# Binder edits against an HTH hxlR-type domain-containing protein

The target was an HTH hxlR-type domain-containing protein from Methanobacteriaceae: MKDEVCPIFDVTNFFNRKWILCIMMDMFRGKNRFKEFKQSNPSLSNYILSQTLKDMEKKDLIKKVRIDHSIKYELTPKGLKANKMLYEMTLFSLSELECSKLNEKTKNALFKEYKKALCDDYNEK

The starting design was an 87-residue minibinder: GPLTLNDVVEVLEDMGQDRKARKLRRLLREGTDAEIAAFIRVLIRFFQGQFAAMMADTDEGPKDNREAAAEVQQIIRGLRRLLRRYQ

The two are predicted to dock like this:
């Protein structure tokens, strides 16, 4: 019976690492390089970021692309499909969780940023 | 500050190494010094394997891979220091 799959357990197990969703959010915001992920997440160590990106590759969420002497990461078609899920998660946080307690100017700025990154660039297709 | 075993629990959790993290957490609550020392040796071997895998992987940028490998070496050194406290 432990082999049965529930869609909610499936999704929560798939995204159960702390940093996967944060890195995916960064990628929808246009980040695609290791250093950019570090800059967006100052508490994330180089080692954990490396392991998270490898895990995301194994899960077919991202792929490496070599450009000259550097590497960038691109979302796969599977990774791109998580856009609406991330958008709804941010809406829930802004309305119901700790982010709802931010002042209205800050909430409006975050809403516009997330809507552009998650909704307008990917949901229009 | 110097590496603690609670810091190692967090690293293991961030890596998705849930079984190792749970075992270390349990040992910190209930384990003898001998049991903790034995598991620290297991963790050292685990992180040495991680370091070796990183040094063999040429797909990442050289600078980023070197910085990540240096962090693993710091973890290994911290674990060796901690091991001496439990022997």
């Amino acid at each position: 019976m432990k082999d049965e799959v529930c869609p909610i357990f499936d999704v929560t197990n798939f995204f159960n690492r702390k940093w996967i969703l944060c890195i995916m959010m960064d990628m929808f915001r246009g980040k695609n390089r290791f250093k950019e992920f570090k800059q967006s997440n100052p508490s994330l160590s180089n080692y954990i970021l490396s392991q998270t990106l490898k895990d995301m590759e194994k899960k077919d969420l991202i792929k490496k692309v070599r450009i000259d002497h550097s590497i960038k990461y691109e979302l796969t078609p599977k990774g791109l499909k998580a856009n609406k899920m991330l958008y709804e998660m941010t809406l829930f946080s802004l309305s119901e969780l700790e982010c709802s307690k931010l002042n209205e100017k800050t909430k409006n700025a975050l809403f516009k940023e997330y809507k552009k990154a998650l909704c307008d660039d990917y949901n229009e297709k | 500050g110097p590496l603690t075993l609670n810091d190692v629990v967090e690293v293991l959790e961030d890596m998705g190494q849930d079984r190792k993290a749970r075992k270390l957490r349990r040992l910190l609550r209930e384990g003898t010094d001998a049991e903790i020392a034995a598991f620290i040796r297991v963790l050292i071997r685990f992180f040495q394997g991680q370091f070796a895998a990183m040094m063999a992987d040429t797909d990442e940028g050289p600078k980023d891979n070197r910085e990540a490998a240096a962090e693993v070496q710091q973890i290994i050194r911290g674990l060796r220091r901690l091991l001496r406290r439990y022997q």

Every structure and binding outcome here was predicted, not measured.

## Around target Y47 and F34

The first candidate carried M15R in binder helix 1, where methionine had packed against target Y47 and made a backbone hydrogen bond to target R17. Relative to the start, the predicted effect was negative. No reliable bound arrangement emerged, though a charge may be poorly suited to this packing site.

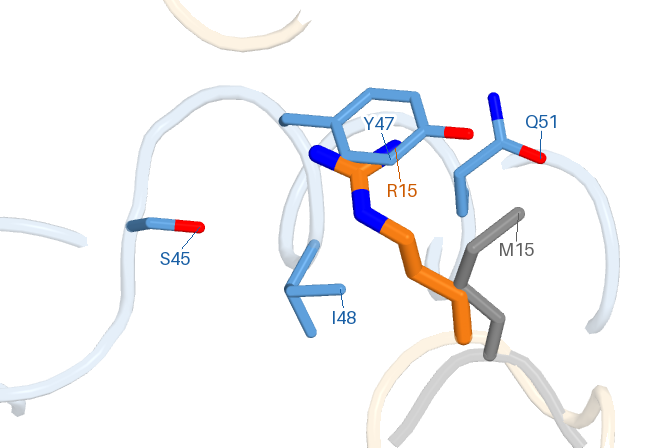
M15R is overlaid on the earlier pose, with the old side chain gray, the new one orange and target S45, Y47, I48 and Q51 blue. Dashes in these pictures mark polar contacts in a single prediction; some don't hold up in repeat predictions, and the text doesn't count them.

D64I replaced a helix 4 aspartate that lay against target F34. The calculation favored it, and it became the current lead. Isoleucine kept that contact, probably offering the ring a better nonpolar partner. Binder E60 also gained contacts with target F34 and Y73, and binder E67 a hydrogen bond to target N46.

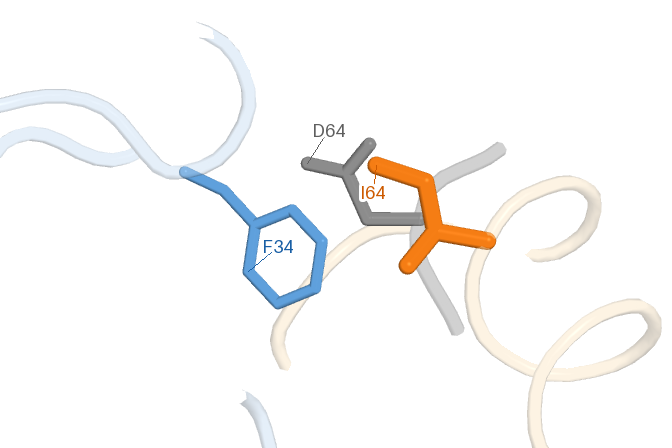
D64I is shown beside target F34.

In helix 3, Q50L changed a glutamine that both packed against and hydrogen-bonded to target Y47. The edit was expected to hurt and was dropped. The complex could not be modelled with confidence, but leucine's inability to form that bond is a plausible cause.

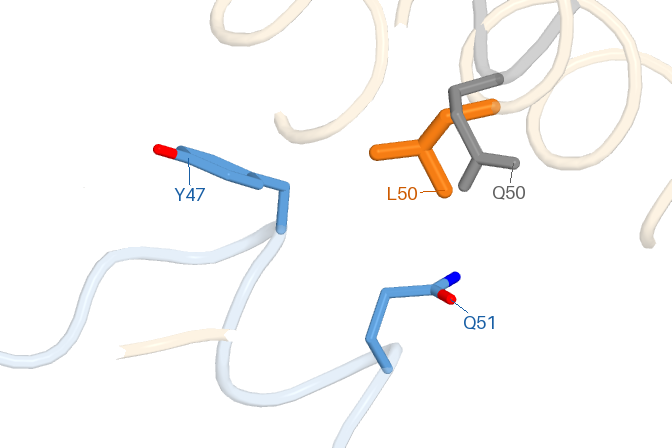
Q50L appears with target Y47 and Q51.

E10D+D59T+E60G combined a helix 1 position lacking steady contacts with two loop positions. Binder D59 had formed a salt bridge with target K64 while sitting near the like-charged target E57, and binder E60 had touched target F34 and Y73. The set was disfavored by the calculation. T59 hydrogen-bonded to target K64 and the G60 backbone to target Y73, but binder D57 lost its salt bridge to target K54. Reduced charge pairing may have mattered, although no edit was isolated.

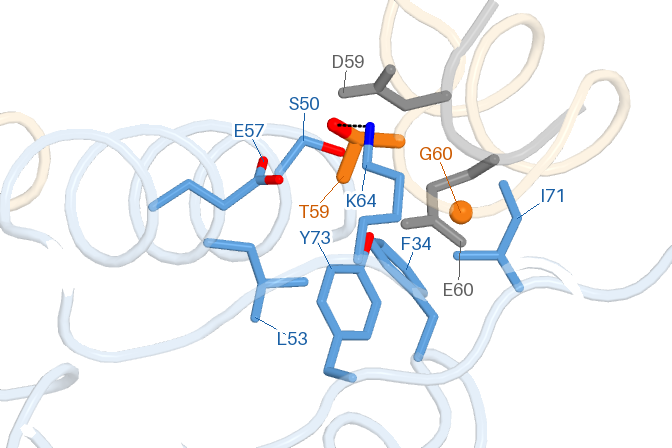
D59T+E60G is drawn with target residues including F34, E57, K64 and Y73.

M15L returned to the methionine touching target R17 and Y47. Its predicted effect was positive, so it joined D64I in the current lead. Leucine preserved both contacts and also reached target I48 and Q51, while binder F47 and I75 settled against target Y47. A compact, branched side chain seemed to fit this surface better.

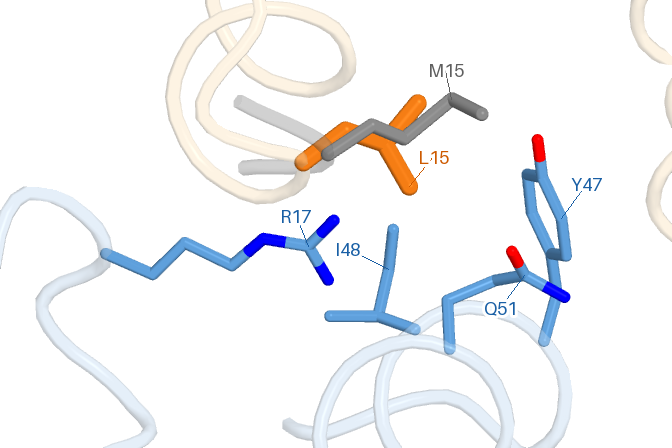
M15L is shown among target R17, Y47, I48 and Q51.

## Helix 4 and target N46

E67Q removed the charge from a binder glutamate hydrogen-bonded to target N46. The predicted effect was roughly neutral, leaving the current lead unchanged. Glutamine kept the bond and packed against the same asparagine, suggesting that the charge mattered little.

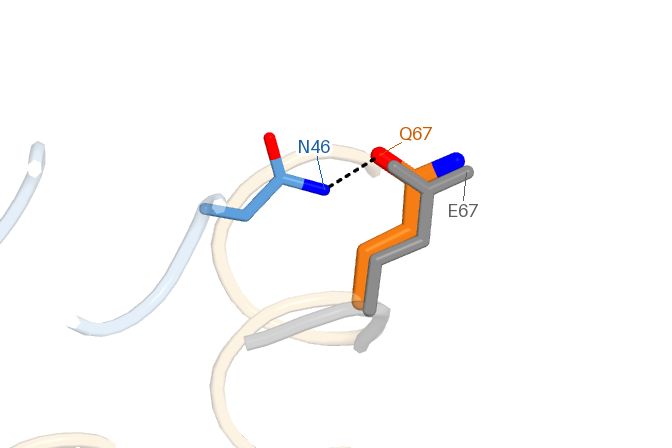
E67Q appears beside target N46.

E71F replaced a glutamate that hydrogen-bonded to target S45 and the backbone of target N46 and Y47. The calculation disfavored this candidate. Phenylalanine rested against S45 and Y47 without those bonds, and binder F47 and I75 lost their packing on the tyrosine. A carboxylate can accept hydrogen bonds from exposed backbone amides at the start of a helix, a role the ring presumably could not fill.

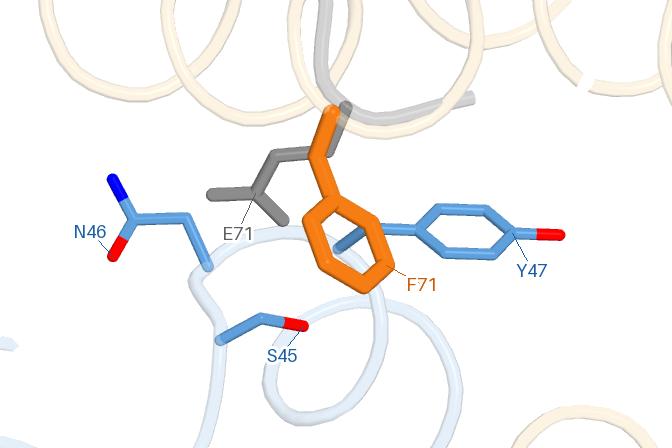
E71F is drawn with target S45, N46 and Y47.

G61D+E67L changed a loop glycine with no stable target contact and the glutamate bonded to target N46. The pair was expected to help, and both edits entered the current lead. L67 packed against N46, while D61 only grazed target I71. Binder D14, E60 and E71 gained polar contacts with target W19, K64 and N46, respectively, although other contacts disappeared. The benefit may have come from either edit or both.

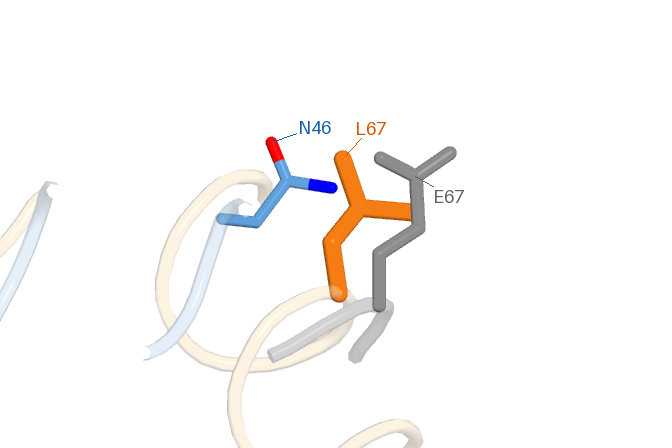
E67L is shown next to target N46.

V11L+D59Q+E71F altered a valine that brushed target Y47 and I48, an aspartate paired with target K64 and R66, and the glutamate bonded to target N46 and Y47. The predicted effect was strongly negative. No dependable pose was available to explain it. E71F had been disfavored alone and probably contributed, perhaps alongside the lost loop charge.

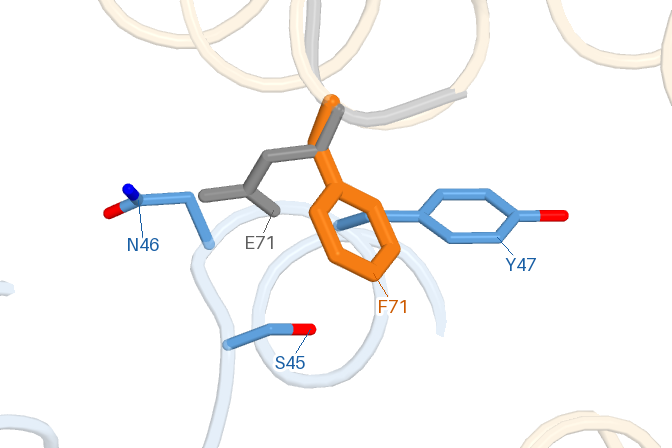
E71F is overlaid on the earlier pose beside target S45, N46 and Y47.

## The end of binder helix 1

L15Y put an aromatic ring where leucine had touched target R17, Y47, I48 and Q51. It was heavily disfavored by the calculation. Tyrosine hydrogen-bonded to Q51 but lost the R17 and I48 contacts, and binder D14 lost its hold on target K18 and W19. The ring was probably too bulky for this end of the helix to sit properly.

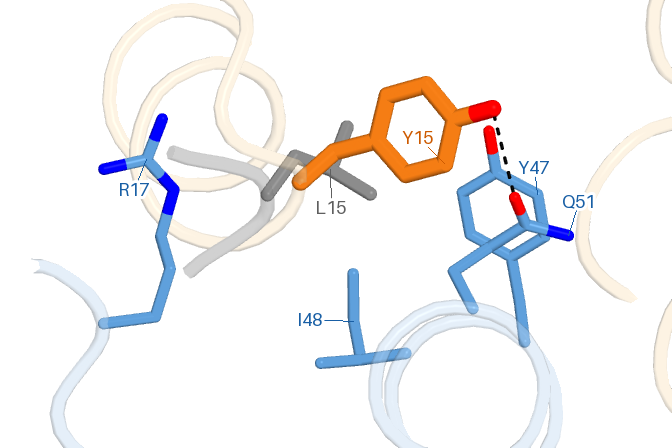
L15Y appears among target R17, Y47, I48 and Q51.

G16K added a side chain to the adjacent loop glycine, which had only skimmed target N16 and R17. This was expected to hurt. Lysine packed against N16, but the salt bridge between binder D14 and target K18 disappeared. Either added positive charge near a basic patch or the loss of glycine's flexibility could have been responsible.

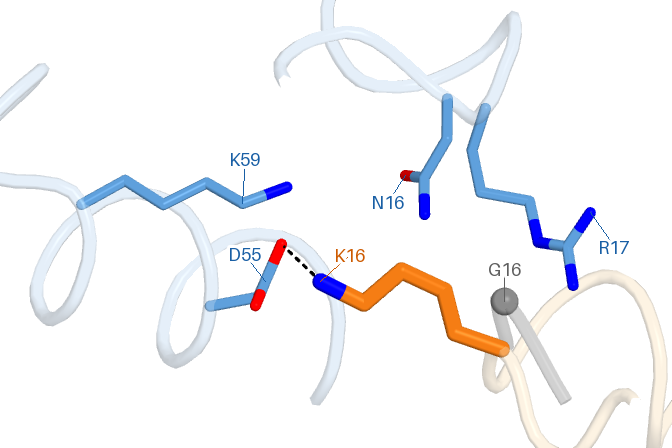
G16K is drawn with target N16, R17, D55 and K59.

L15A+M54R+E71G changed three binder residues that all packed against target Y47. The calculation disfavored the combination by a wide margin. A15 scarcely reached the target, and G71 made no lasting contact. R54 hydrogen-bonded to target S50 and Q51 but approached the positively charged target K54. Lost contacts and repulsion were both plausible causes, with their shares unresolved.

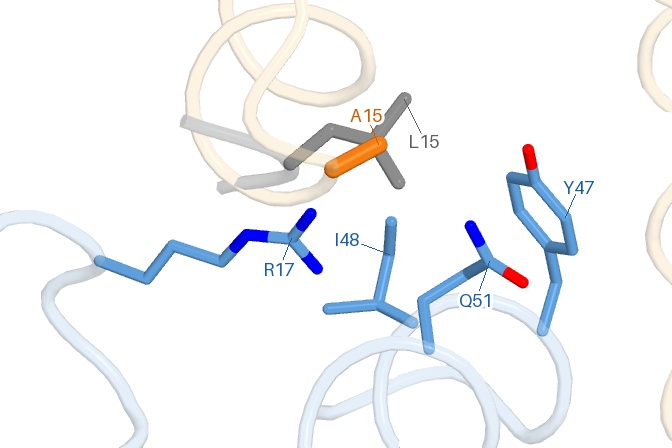
L15A is shown with target R17, Y47, I48 and Q51.

## Along the target helix from N46 to K54

In V11I+D59T+A68R, the original valine had lightly touched target Y47 and I48, the aspartate had paired with target K64 and R66, and the alanine had rested on Y47. The predicted effect was negative. I11 remained peripheral, and T59 made a backbone hydrogen bond to K64 in place of the salt bridges. R68 bonded to target S50 but lay near target K54, so poorer charge matching may have outweighed its added contacts.

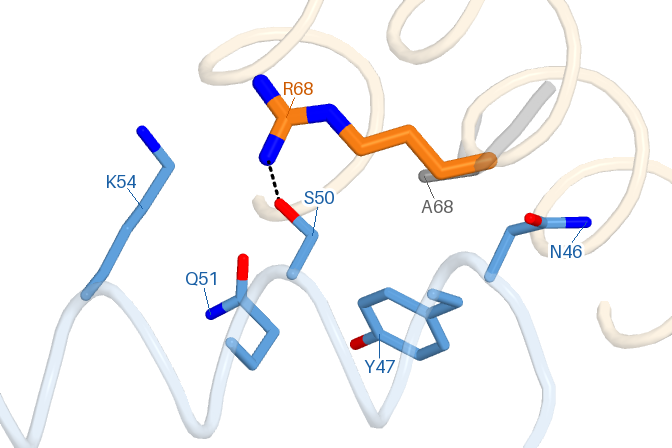
A68R appears with target N46, Y47, S50, Q51 and K54.

Q50L+L67H replaced the glutamine bonded to target Y47 and the leucine lying against target N46. Together they were expected to hurt. H67 still touched N46, whereas L50 packed against target Q51 without the bond to Y47. This agreed with the result for Q50L alone, though histidine could also have contributed.

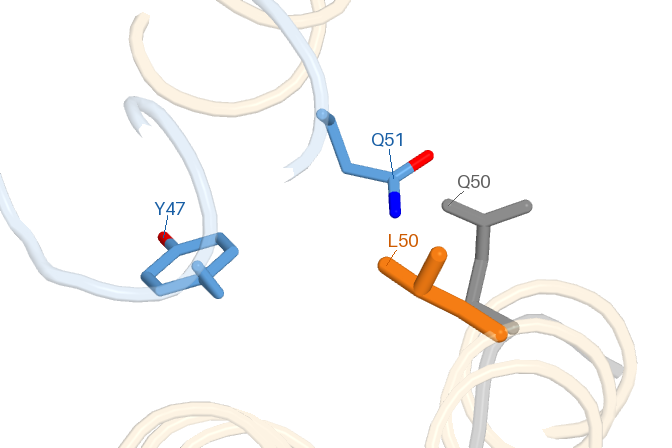
Q50L is drawn beside target Y47 and Q51.

D18H+M54L+N65S changed a helix 2 aspartate without a steady partner, a methionine against target Y47 and an asparagine just reaching target K54. Favored by the calculation, this candidate became the current lead. H18 packed against target N16 and hydrogen-bonded to its backbone, L54 stayed on Y47, and S65 had no persistent contact. Binder Q50 regained packing on Y47, and binder E60 engaged target S50 and K54. These additions may explain the gain, but no single edit could be credited.

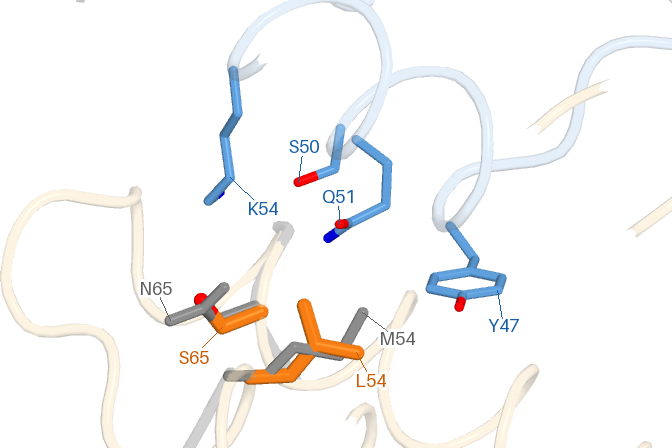
M54L+N65S is shown with target Y47, S50, Q51 and K54.

E71H replaced the glutamate that packed against target S45, N46 and Y47 and hydrogen-bonded to the latter two. It was expected to hurt considerably and was not kept. Histidine touched S45 and N46 without hydrogen bonds, and binder E60 lost its bond to target S50. As with phenylalanine, packing apparently could not substitute for the carboxylate.

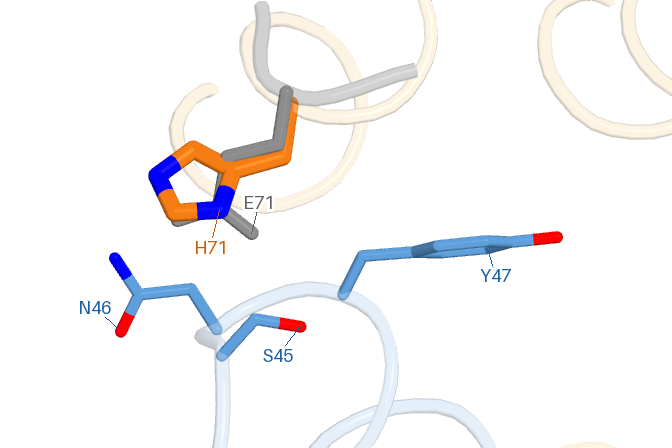
E71H appears beside target S45, N46 and Y47.

## The whole interface

The best design carried M15L+D18H+M54L+G61D+D64I+N65S+E67L and was strongly favored over the start, with a confidently predicted interface. Its sequence was: GPLTLNDVVEVLEDLGQHRKARKLRRLLREGTDAEIAAFIRVLIRFFQGQFAALMADTDEDPKISRLAAAEVQQIIRGLRRLLRRYQ

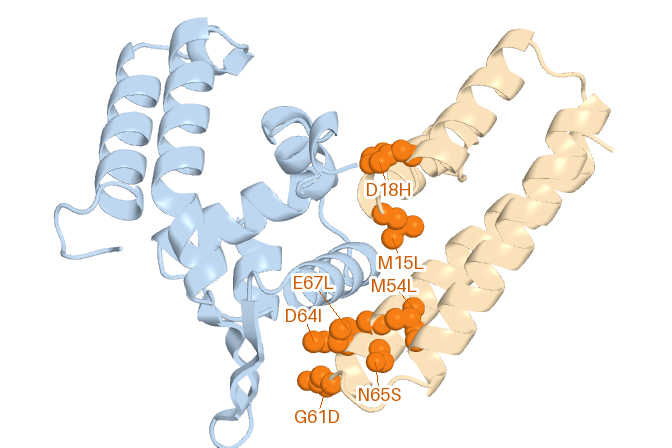
The final complex shows the target in pale blue and the binder in pale orange, with side chains that differ from the start as orange spheres.

The predictions favored surrounding target Y47 with nonpolar binder residues (L15, F47, L54, A68, V72 and I75) while keeping specific hydrogen bonds: binder Q50 to that tyrosine, and binder E71 to the backbone of target N46 and Y47. Single edits supported leucine at binder position 15 and isoleucine at 64, against target F34.

At the edges, the favored design placed binder D14 against target W19 and the acidic binder residues D57, D59 and E60 opposite target K54 and K64. Binder H18 and L67 met target N16 and N46, though their support came only from combined edits.

The predictions argued against arginine or tyrosine at binder position 15, lysine at 16, leucine at 50 and rings at 71. Less certainly, they disfavored removing the loop's acids or placing arginine near target K54. Added contacts often failed to compensate for a lost, well-placed polar interaction.